The target was a PRD domain-containing protein from Bacillales.

Target sequence: MDETLQERLEILEASHQISPEIRAHVTRFVEGFERTHAVVLGEANAGAFVTHFAIACARLQQGKPVEECPESIAELARRYPELREQASRMFDGIAENATEAEVGFLTMYLCLLLGKES

Starting nanobody, numbered sequentially along the chain: QLQLVESGGGLVQPGGSLRLSCEASGSIFSLSIMAWYRQAPGKQRELVAVITSDGRIKYADSVKGRFTISRDNAKNTVYLQMNSLRPEDTAIYYCAATESLRTSTSFHWGKGTPVTVSS

All structures and effects on binding described here were computed predictions, not measurements.

## Trial 1: Arg56→His

The binder's Arg56, in CDR2, grazed target Ser15, His16 and Gln17. With Arg56→His in place, predicted binding fell sharply from that of the starting design, which remained the reference. The variant could not be placed reliably on the target, and such light contacts did not explain so large a loss.

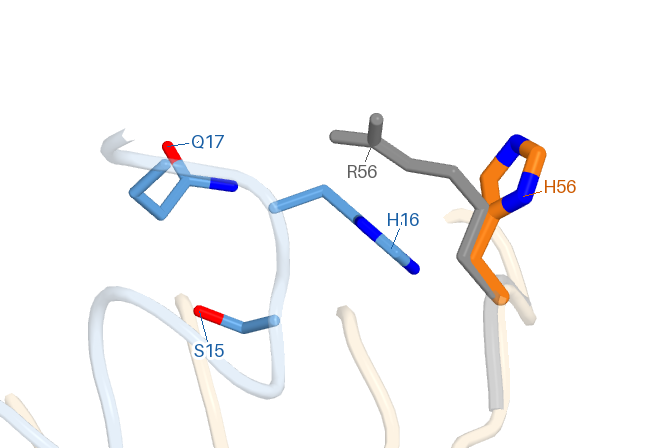
Arg56→His laid onto the earlier pose, with the old side chain gray, the new one orange and target Ser15, His16 and Gln17 blue. Each close-up shows one of several predicted models, with close polar atoms joined by dashes; some don't hold up in repeat predictions, and the text doesn't count them.

## Trial 2: Phe107→Tyr

Phe107, in CDR3, rested against the target's helical residues Arg8, Ile11 and Leu12. For the binder carrying Phe107→Tyr, the modelled association was strongly disfavored relative to the reference. No dependable binding mode emerged. The added hydroxyl may have been costly to bury against a largely nonpolar patch.

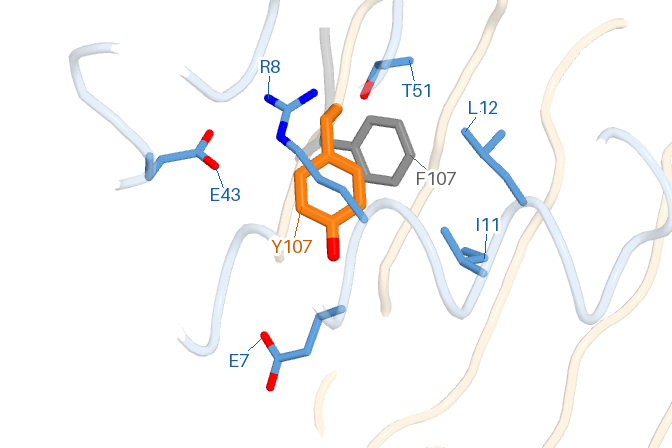
Phe107→Tyr among target Arg8, Ile11, Leu12 and Thr51.

## Trial 3: Arg102→Phe

Arg102, in CDR3, made a backbone hydrogen bond to target Arg59. With the reference as the baseline, Arg102→Phe lowered predicted affinity. The binder's placement became uncertain. Phenylalanine offers the same backbone groups, so the cause was unclear, though the loop's shape may have changed.

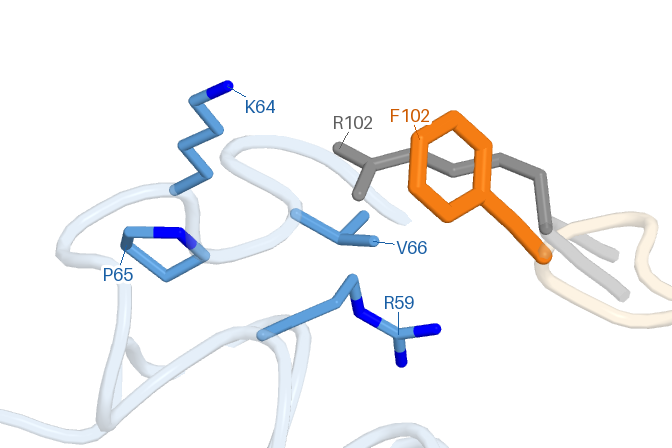
Arg102→Phe near target Arg59, Lys64, Pro65 and Val66.

## Trial 4: Phe107→Asp

This edit swapped the binder's ring on target Arg8, Ile11 and Leu12 for a short acid. With Phe107→Asp in place, computed binding dropped far below the reference. No trustworthy pose resulted. Any attraction to Arg8 probably could not repay the loss of hydrophobic cover over Ile11 and Leu12.

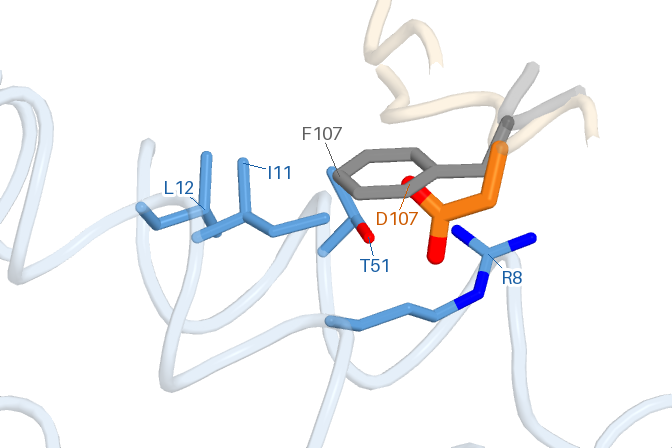
Phe107→Asp laid onto the earlier pose, beside target Arg8, Ile11, Leu12 and Thr51.

## Trial 5: Ile33→Ala + Leu101→Ile

Ile33, in CDR1, touched target Ile11, Ser15 and Gln17, while Leu101, in CDR3, touched target Gln17 and Ile55. For the binder carrying Ile33→Ala + Leu101→Ile, the predicted association was favored over the reference, and both edits were carried forward.

Ala33 only brushed Ser15 and Gln17, and Ile101 kept no consistent contact. The binder's Thr98 gained a hydrogen bond to Gln17, although its Tyr37 stopped packing against target Glu10 and its Arg102 lost the bond to target Arg59. Less crowding may have let Gln17 find a polar partner, but this trial could not separate the two edits.

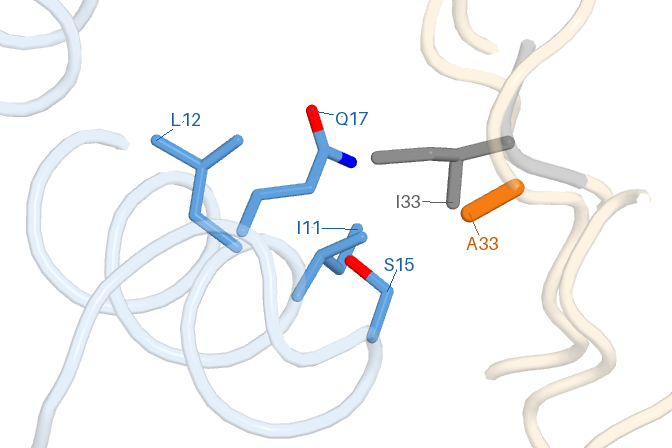
Ile33→Ala facing target Ile11, Leu12, Ser15 and Gln17.

## Trial 6: Thr103→Phe

Thr103, in CDR3, touched target Val66 and made a backbone hydrogen bond to target Arg59. Against the reference, Thr103→Phe raised predicted affinity, and the edit was kept. The ring lay against both Val66 and the target's Phe105, while the backbone bond went to target His52 in this model. The larger side chain likely reached hydrophobic surface that threonine had left uncovered.

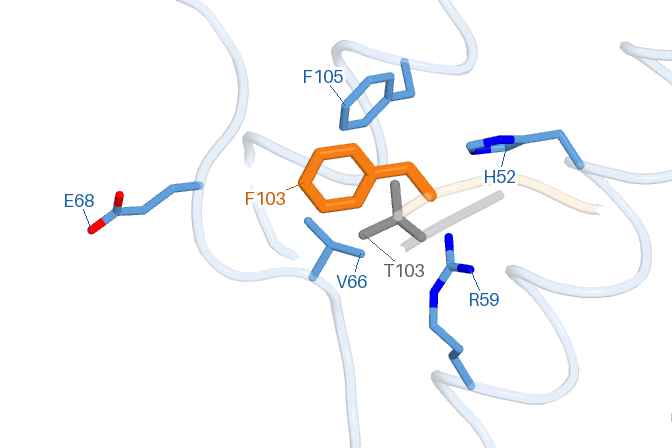
Thr103→Phe with target His52, Arg59, Val66 and Phe105.

## Trial 7: Thr105→Val

The binder's Thr105, in CDR3, sat against target Thr51. With Thr105→Val in place, predicted binding rose substantially, and this variant became the reference. Val105 nestled against target Leu12 and Ile55. Valine has nearly the shape of threonine, with a methyl in place of the hydroxyl, so the gain probably came from matching a nonpolar surface without adding bulk.

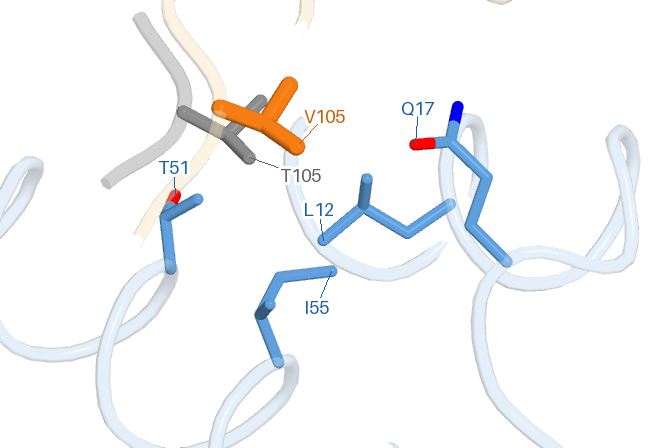
Thr105→Val among target Leu12, Gln17, Thr51 and Ile55.

## Trial 8: Lys58→Phe

Lys58, in CDR2, lay against target Ala14. For the binder carrying Lys58→Phe, the computed association was heavily disfavored relative to the reference. Phe58 still touched Ala14, so the contacts did not account for the result. A flexible cation may suit this acid-rich helix better than a rigid ring.

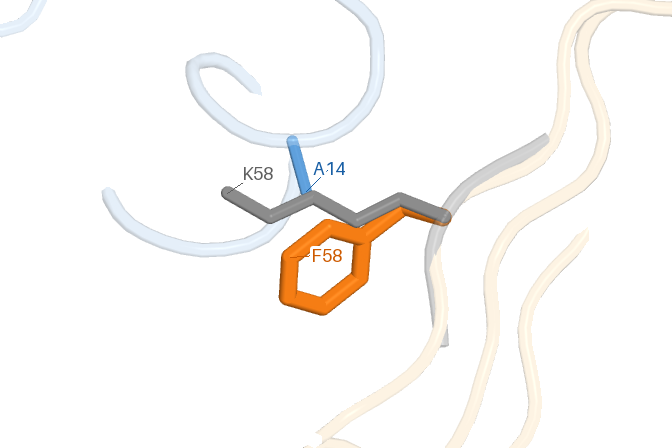
Lys58→Phe beside target Ala14.

## Trial 9: Thr98→Leu

Thr98, in CDR3, hydrogen-bonded to target Gln17. Compared with the reference, Thr98→Leu greatly lowered expected affinity. Leu98 and the binder's Ala35 now touched target Ile11, while binder Trp109 lost Ile11 and binder Ser104 lost target His52. The new nonpolar contacts apparently could not make up for the missing hydrogen bond and the shifted packing.

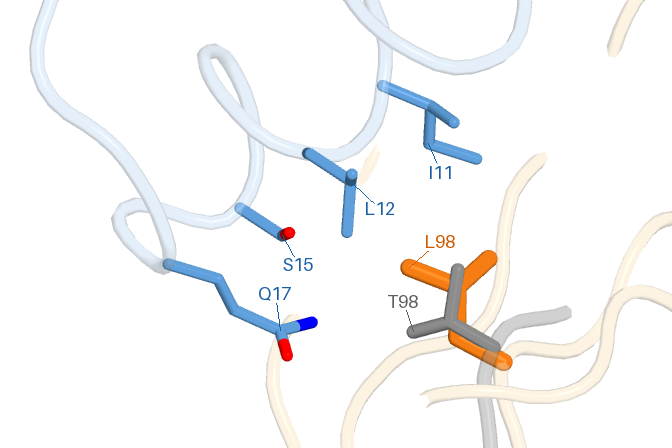
Thr98→Leu near target Ile11, Leu12, Ser15 and Gln17.

## Trial 10: Phe107→Glu

The binder's Phe107 by now contacted target Thr51 as well as Arg8, Ile11 and Leu12. With Phe107→Glu in place, modelled binding fell steeply from the reference. The complex had no reliable arrangement. Like aspartate, glutamate presumably put a charge where the target favored a nonpolar ring.

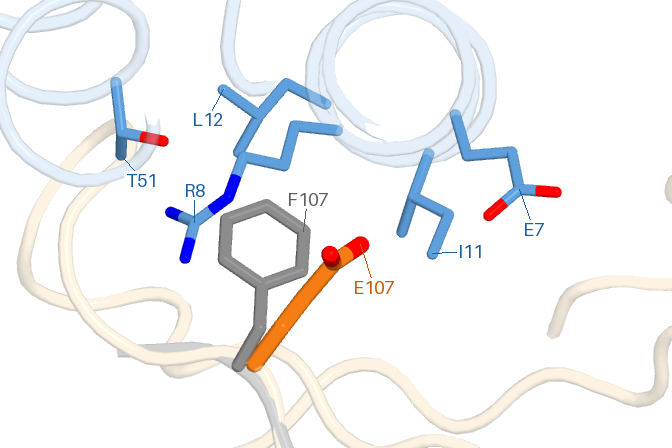
Phe107→Glu laid onto the earlier pose, with target Arg8, Ile11, Leu12 and Thr51.

## Trial 11: Ala33→Gln

The binder's Ala33 made only glancing contact with target Ser15 and Gln17. With the binder carrying Ala33→Gln, association was predicted to be much less favorable than for the reference. No convincing pose was found. The longer side chain may have crowded Gln17, suggesting that light contact did not mean spare room.

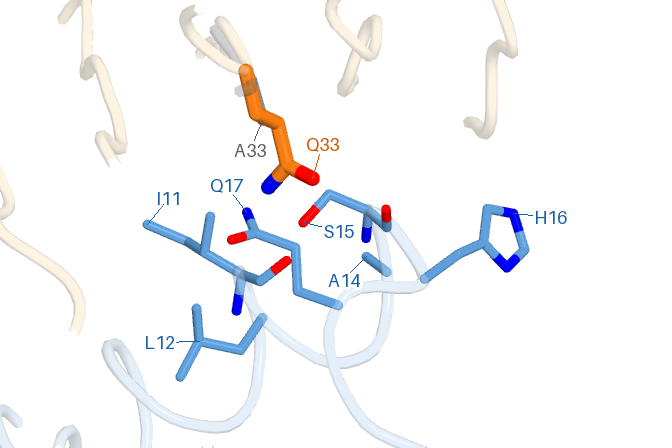
Ala33→Gln laid onto the earlier pose, near target Ile11, Ser15 and Gln17.

## Trial 12: Ser32→Leu + Ala33→Leu

In CDR1, Ser32 hydrogen-bonded to target Gln17, and Ala33 skimmed target Ser15 and Gln17. With the reference as the baseline, Ser32→Leu + Ala33→Leu cut predicted affinity severely. The binding mode was left unresolved. Loss of the serine hydroxyl, extra bulk beside Gln17, or both could have been responsible.

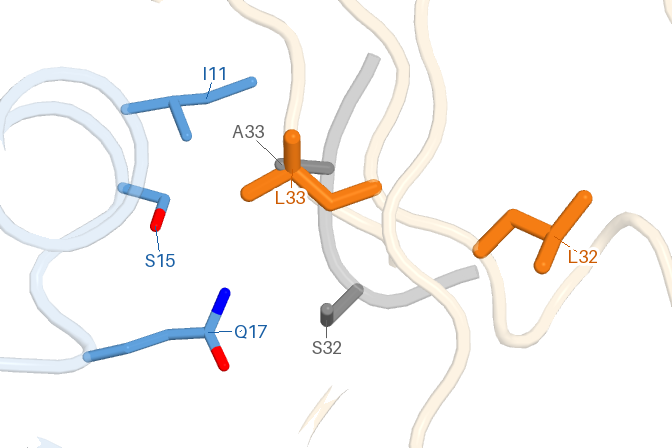
Ser32→Leu + Ala33→Leu facing target Ile11, Ser15 and Gln17.

## Trial 13: Ser104→Glu

Ser104, in CDR3, leaned on target His52. With Ser104→Glu in place, predicted binding stayed about level, and the reference kept serine. Glu104 hydrogen-bonded to His52, binder Phe103 gained packing against target Arg59, and binder Val105 traded target Leu12 for Thr51. The gains may have been offset by that lost hydrophobic contact.

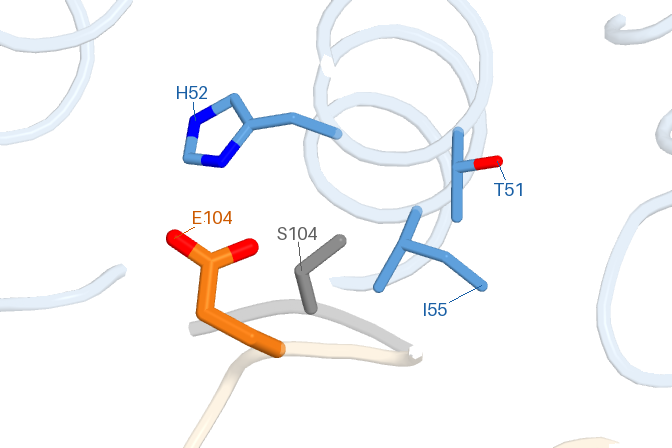
Ser104→Glu with target Thr51, His52 and Ile55.

## Trial 14: Phe103→Gly

In the reference, binder Phe103 covered target Val66 and Phe105, and its backbone bonded to target Arg59. For the binder carrying Phe103→Gly, the modelled association was disfavored by comparison. The backbone bond survived, but the ring's contacts vanished, binder Ser104 left target His52, and binder Val105 moved from target Leu12 to Thr51. The ring likely both buried surface and steadied the loop.

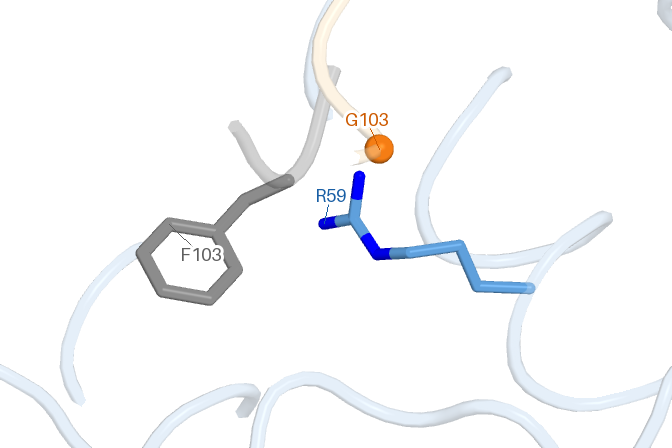
Phe103→Gly near target Arg59, with the old binder laid onto the new pose.

## Trial 15: Val50→Phe + Val105→Ile

Val50, in CDR2, touched target Ala14 and Ser15, and Val105, in CDR3, touched target Leu12 and Ile55. Relative to the reference, Val50→Phe + Val105→Ile sharply lowered computed affinity.

Phe50 met target Glu10, Ile11 and Ala14, and Ile105 added target Gln17. Binder Arg56 gained a hydrogen bond to target His16, and binder Lys58 a salt bridge to Glu10. However, the binder's Ser32 and Tyr37 lost their hydrogen bonds to Gln17 and Glu10, and its Gln44 left target Glu3. Added bulk may have displaced the binder, though neither edit could be blamed alone.

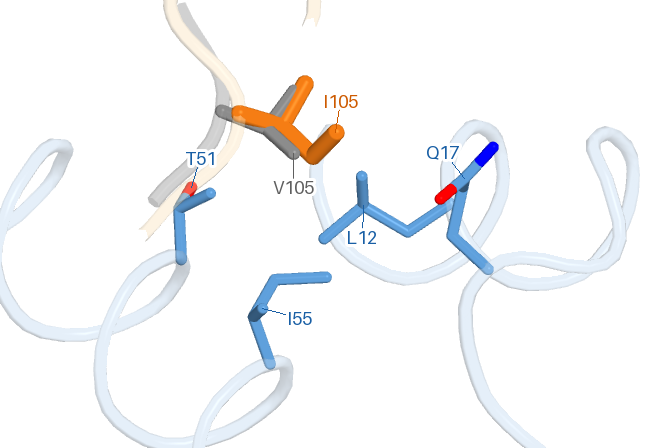
Val105→Ile among target Leu12, Gln17, Thr51 and Ile55.

## Trial 16: Phe103→Tyr

This edit added a hydroxyl to the binder's ring on target Val66 and Phe105. With Phe103→Tyr in place, expected binding held roughly steady, and the reference was unchanged. Tyr103 kept both contacts and the backbone bond to target Arg59, perhaps because its hydroxyl could remain in solvent.

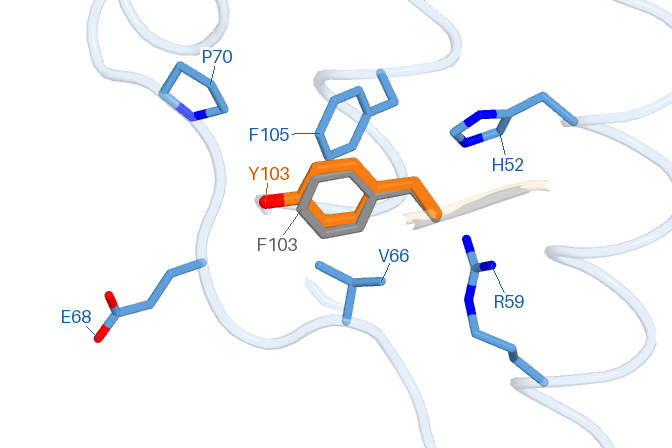
Phe103→Tyr with target Arg59, Val66 and Phe105.

## Trial 17: Phe103→Trp + Phe107→Tyr

Binder Phe103 lay on target Val66 and Phe105, and binder Phe107 on target Arg8, Ile11, Leu12 and Thr51. For the binder carrying Phe103→Trp + Phe107→Tyr, the predicted association was disfavored relative to the reference.

Both rings kept those partners, while Trp103 added target Pro70 and Tyr107 hydrogen-bonded to the Arg8 backbone. Binder Thr98 gained target Ile11, and binder Ser104 lost target His52. Trial 2 made the tyrosine the likelier liability, but tryptophan was never tested alone.

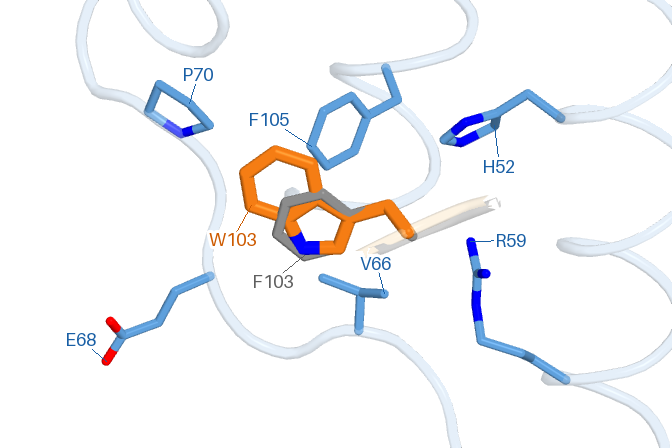
Phe103→Trp with target Arg59, Val66, Pro70 and Phe105.

## Trial 18: Ala33→Ile

This edit restored the starting residue where binder Ala33 grazed target Ser15 and Gln17. With the reference as the baseline, Ala33→Ile lowered modelled affinity. Ile33 pressed on target Ile11 and Ser15, binder Ala35 also reached Ile11, and binder Arg45 replaced Gln44 at target Glu3. The binder's Ser32 and Thr98 both lost their hydrogen bonds to Gln17. This supported a role for alanine in trial 5, probably in leaving room for Gln17.

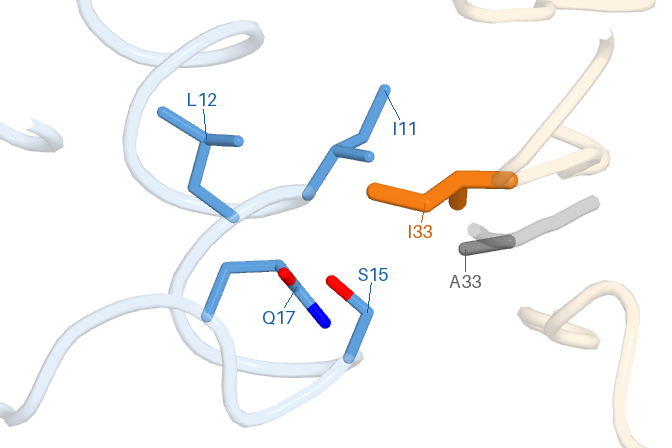
Ala33→Ile facing target Ile11, Leu12, Ser15 and Gln17.

## Trial 19: Arg56→Asp

The binder's Arg56 now rested against target His16. With Arg56→Asp in place, predicted binding fell below the reference. Asp56 scarcely reached His16. Since histidine had also fared poorly here, arginine's length, its positive charge or both may have mattered.

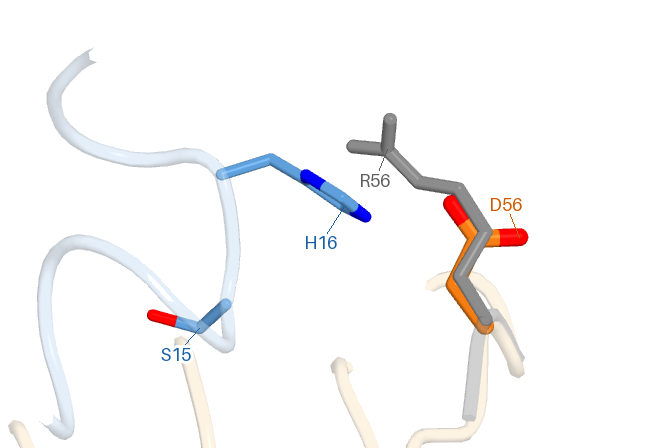
Arg56→Asp beside target Ser15 and His16.

## The best design

The best design was the reference from trial 7, carrying Ile33→Ala + Leu101→Ile + Thr103→Phe + Thr105→Val. Its interface was modelled with confidence, and its predicted binding was far better than the start's.

Final sequence: QLQLVESGGGLVQPGGSLRLSCEASGSIFSLSAMAWYRQAPGKQRELVAVITSDGRIKYADSVKGRFTISRDNAKNTVYLQMNSLRPEDTAIYYCAATESIRFSVSFHWGKGTPVTVSS

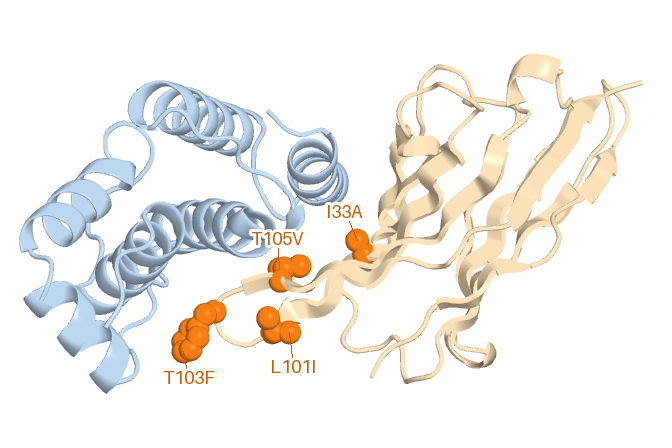
The final complex, with the target pale blue, the binder pale orange and side chains that differ from the start as orange spheres.

## What the predictions favored

The predictions favored three hydrophobic anchors in CDR3: phenylalanine at 107 against target Arg8, Ile11, Leu12 and Thr51; valine at 105 against target Leu12 and Ile55; and phenylalanine or tyrosine at 103 against target Val66 and Phe105. Around target Gln17 they favored small binder residues, with Ser32 and Thr98 supplying hydrogen bonds and Ala33 apparently leaving space.

In CDR2, the long, basic Arg56 and Lys58 outperformed their replacements, whereas CDR3 position 104 accepted serine or glutamate. Framework residues Tyr37, Gln44, Arg45, Leu47 and Trp109 lined the target helix from Glu3 to Ile11, with Arg45 salt-bridged to Glu7, but none was varied.

On the binder, the predictions argued against an acid or a hydroxyl at 107, anything larger than alanine at 33, leucine at 98, phenylalanine at 58 or 102, glycine at 103, and enlarging 50 and 105 together. Variants that gained contacts while giving up a hydrogen bond to target Gln17 were consistently predicted to bind less well.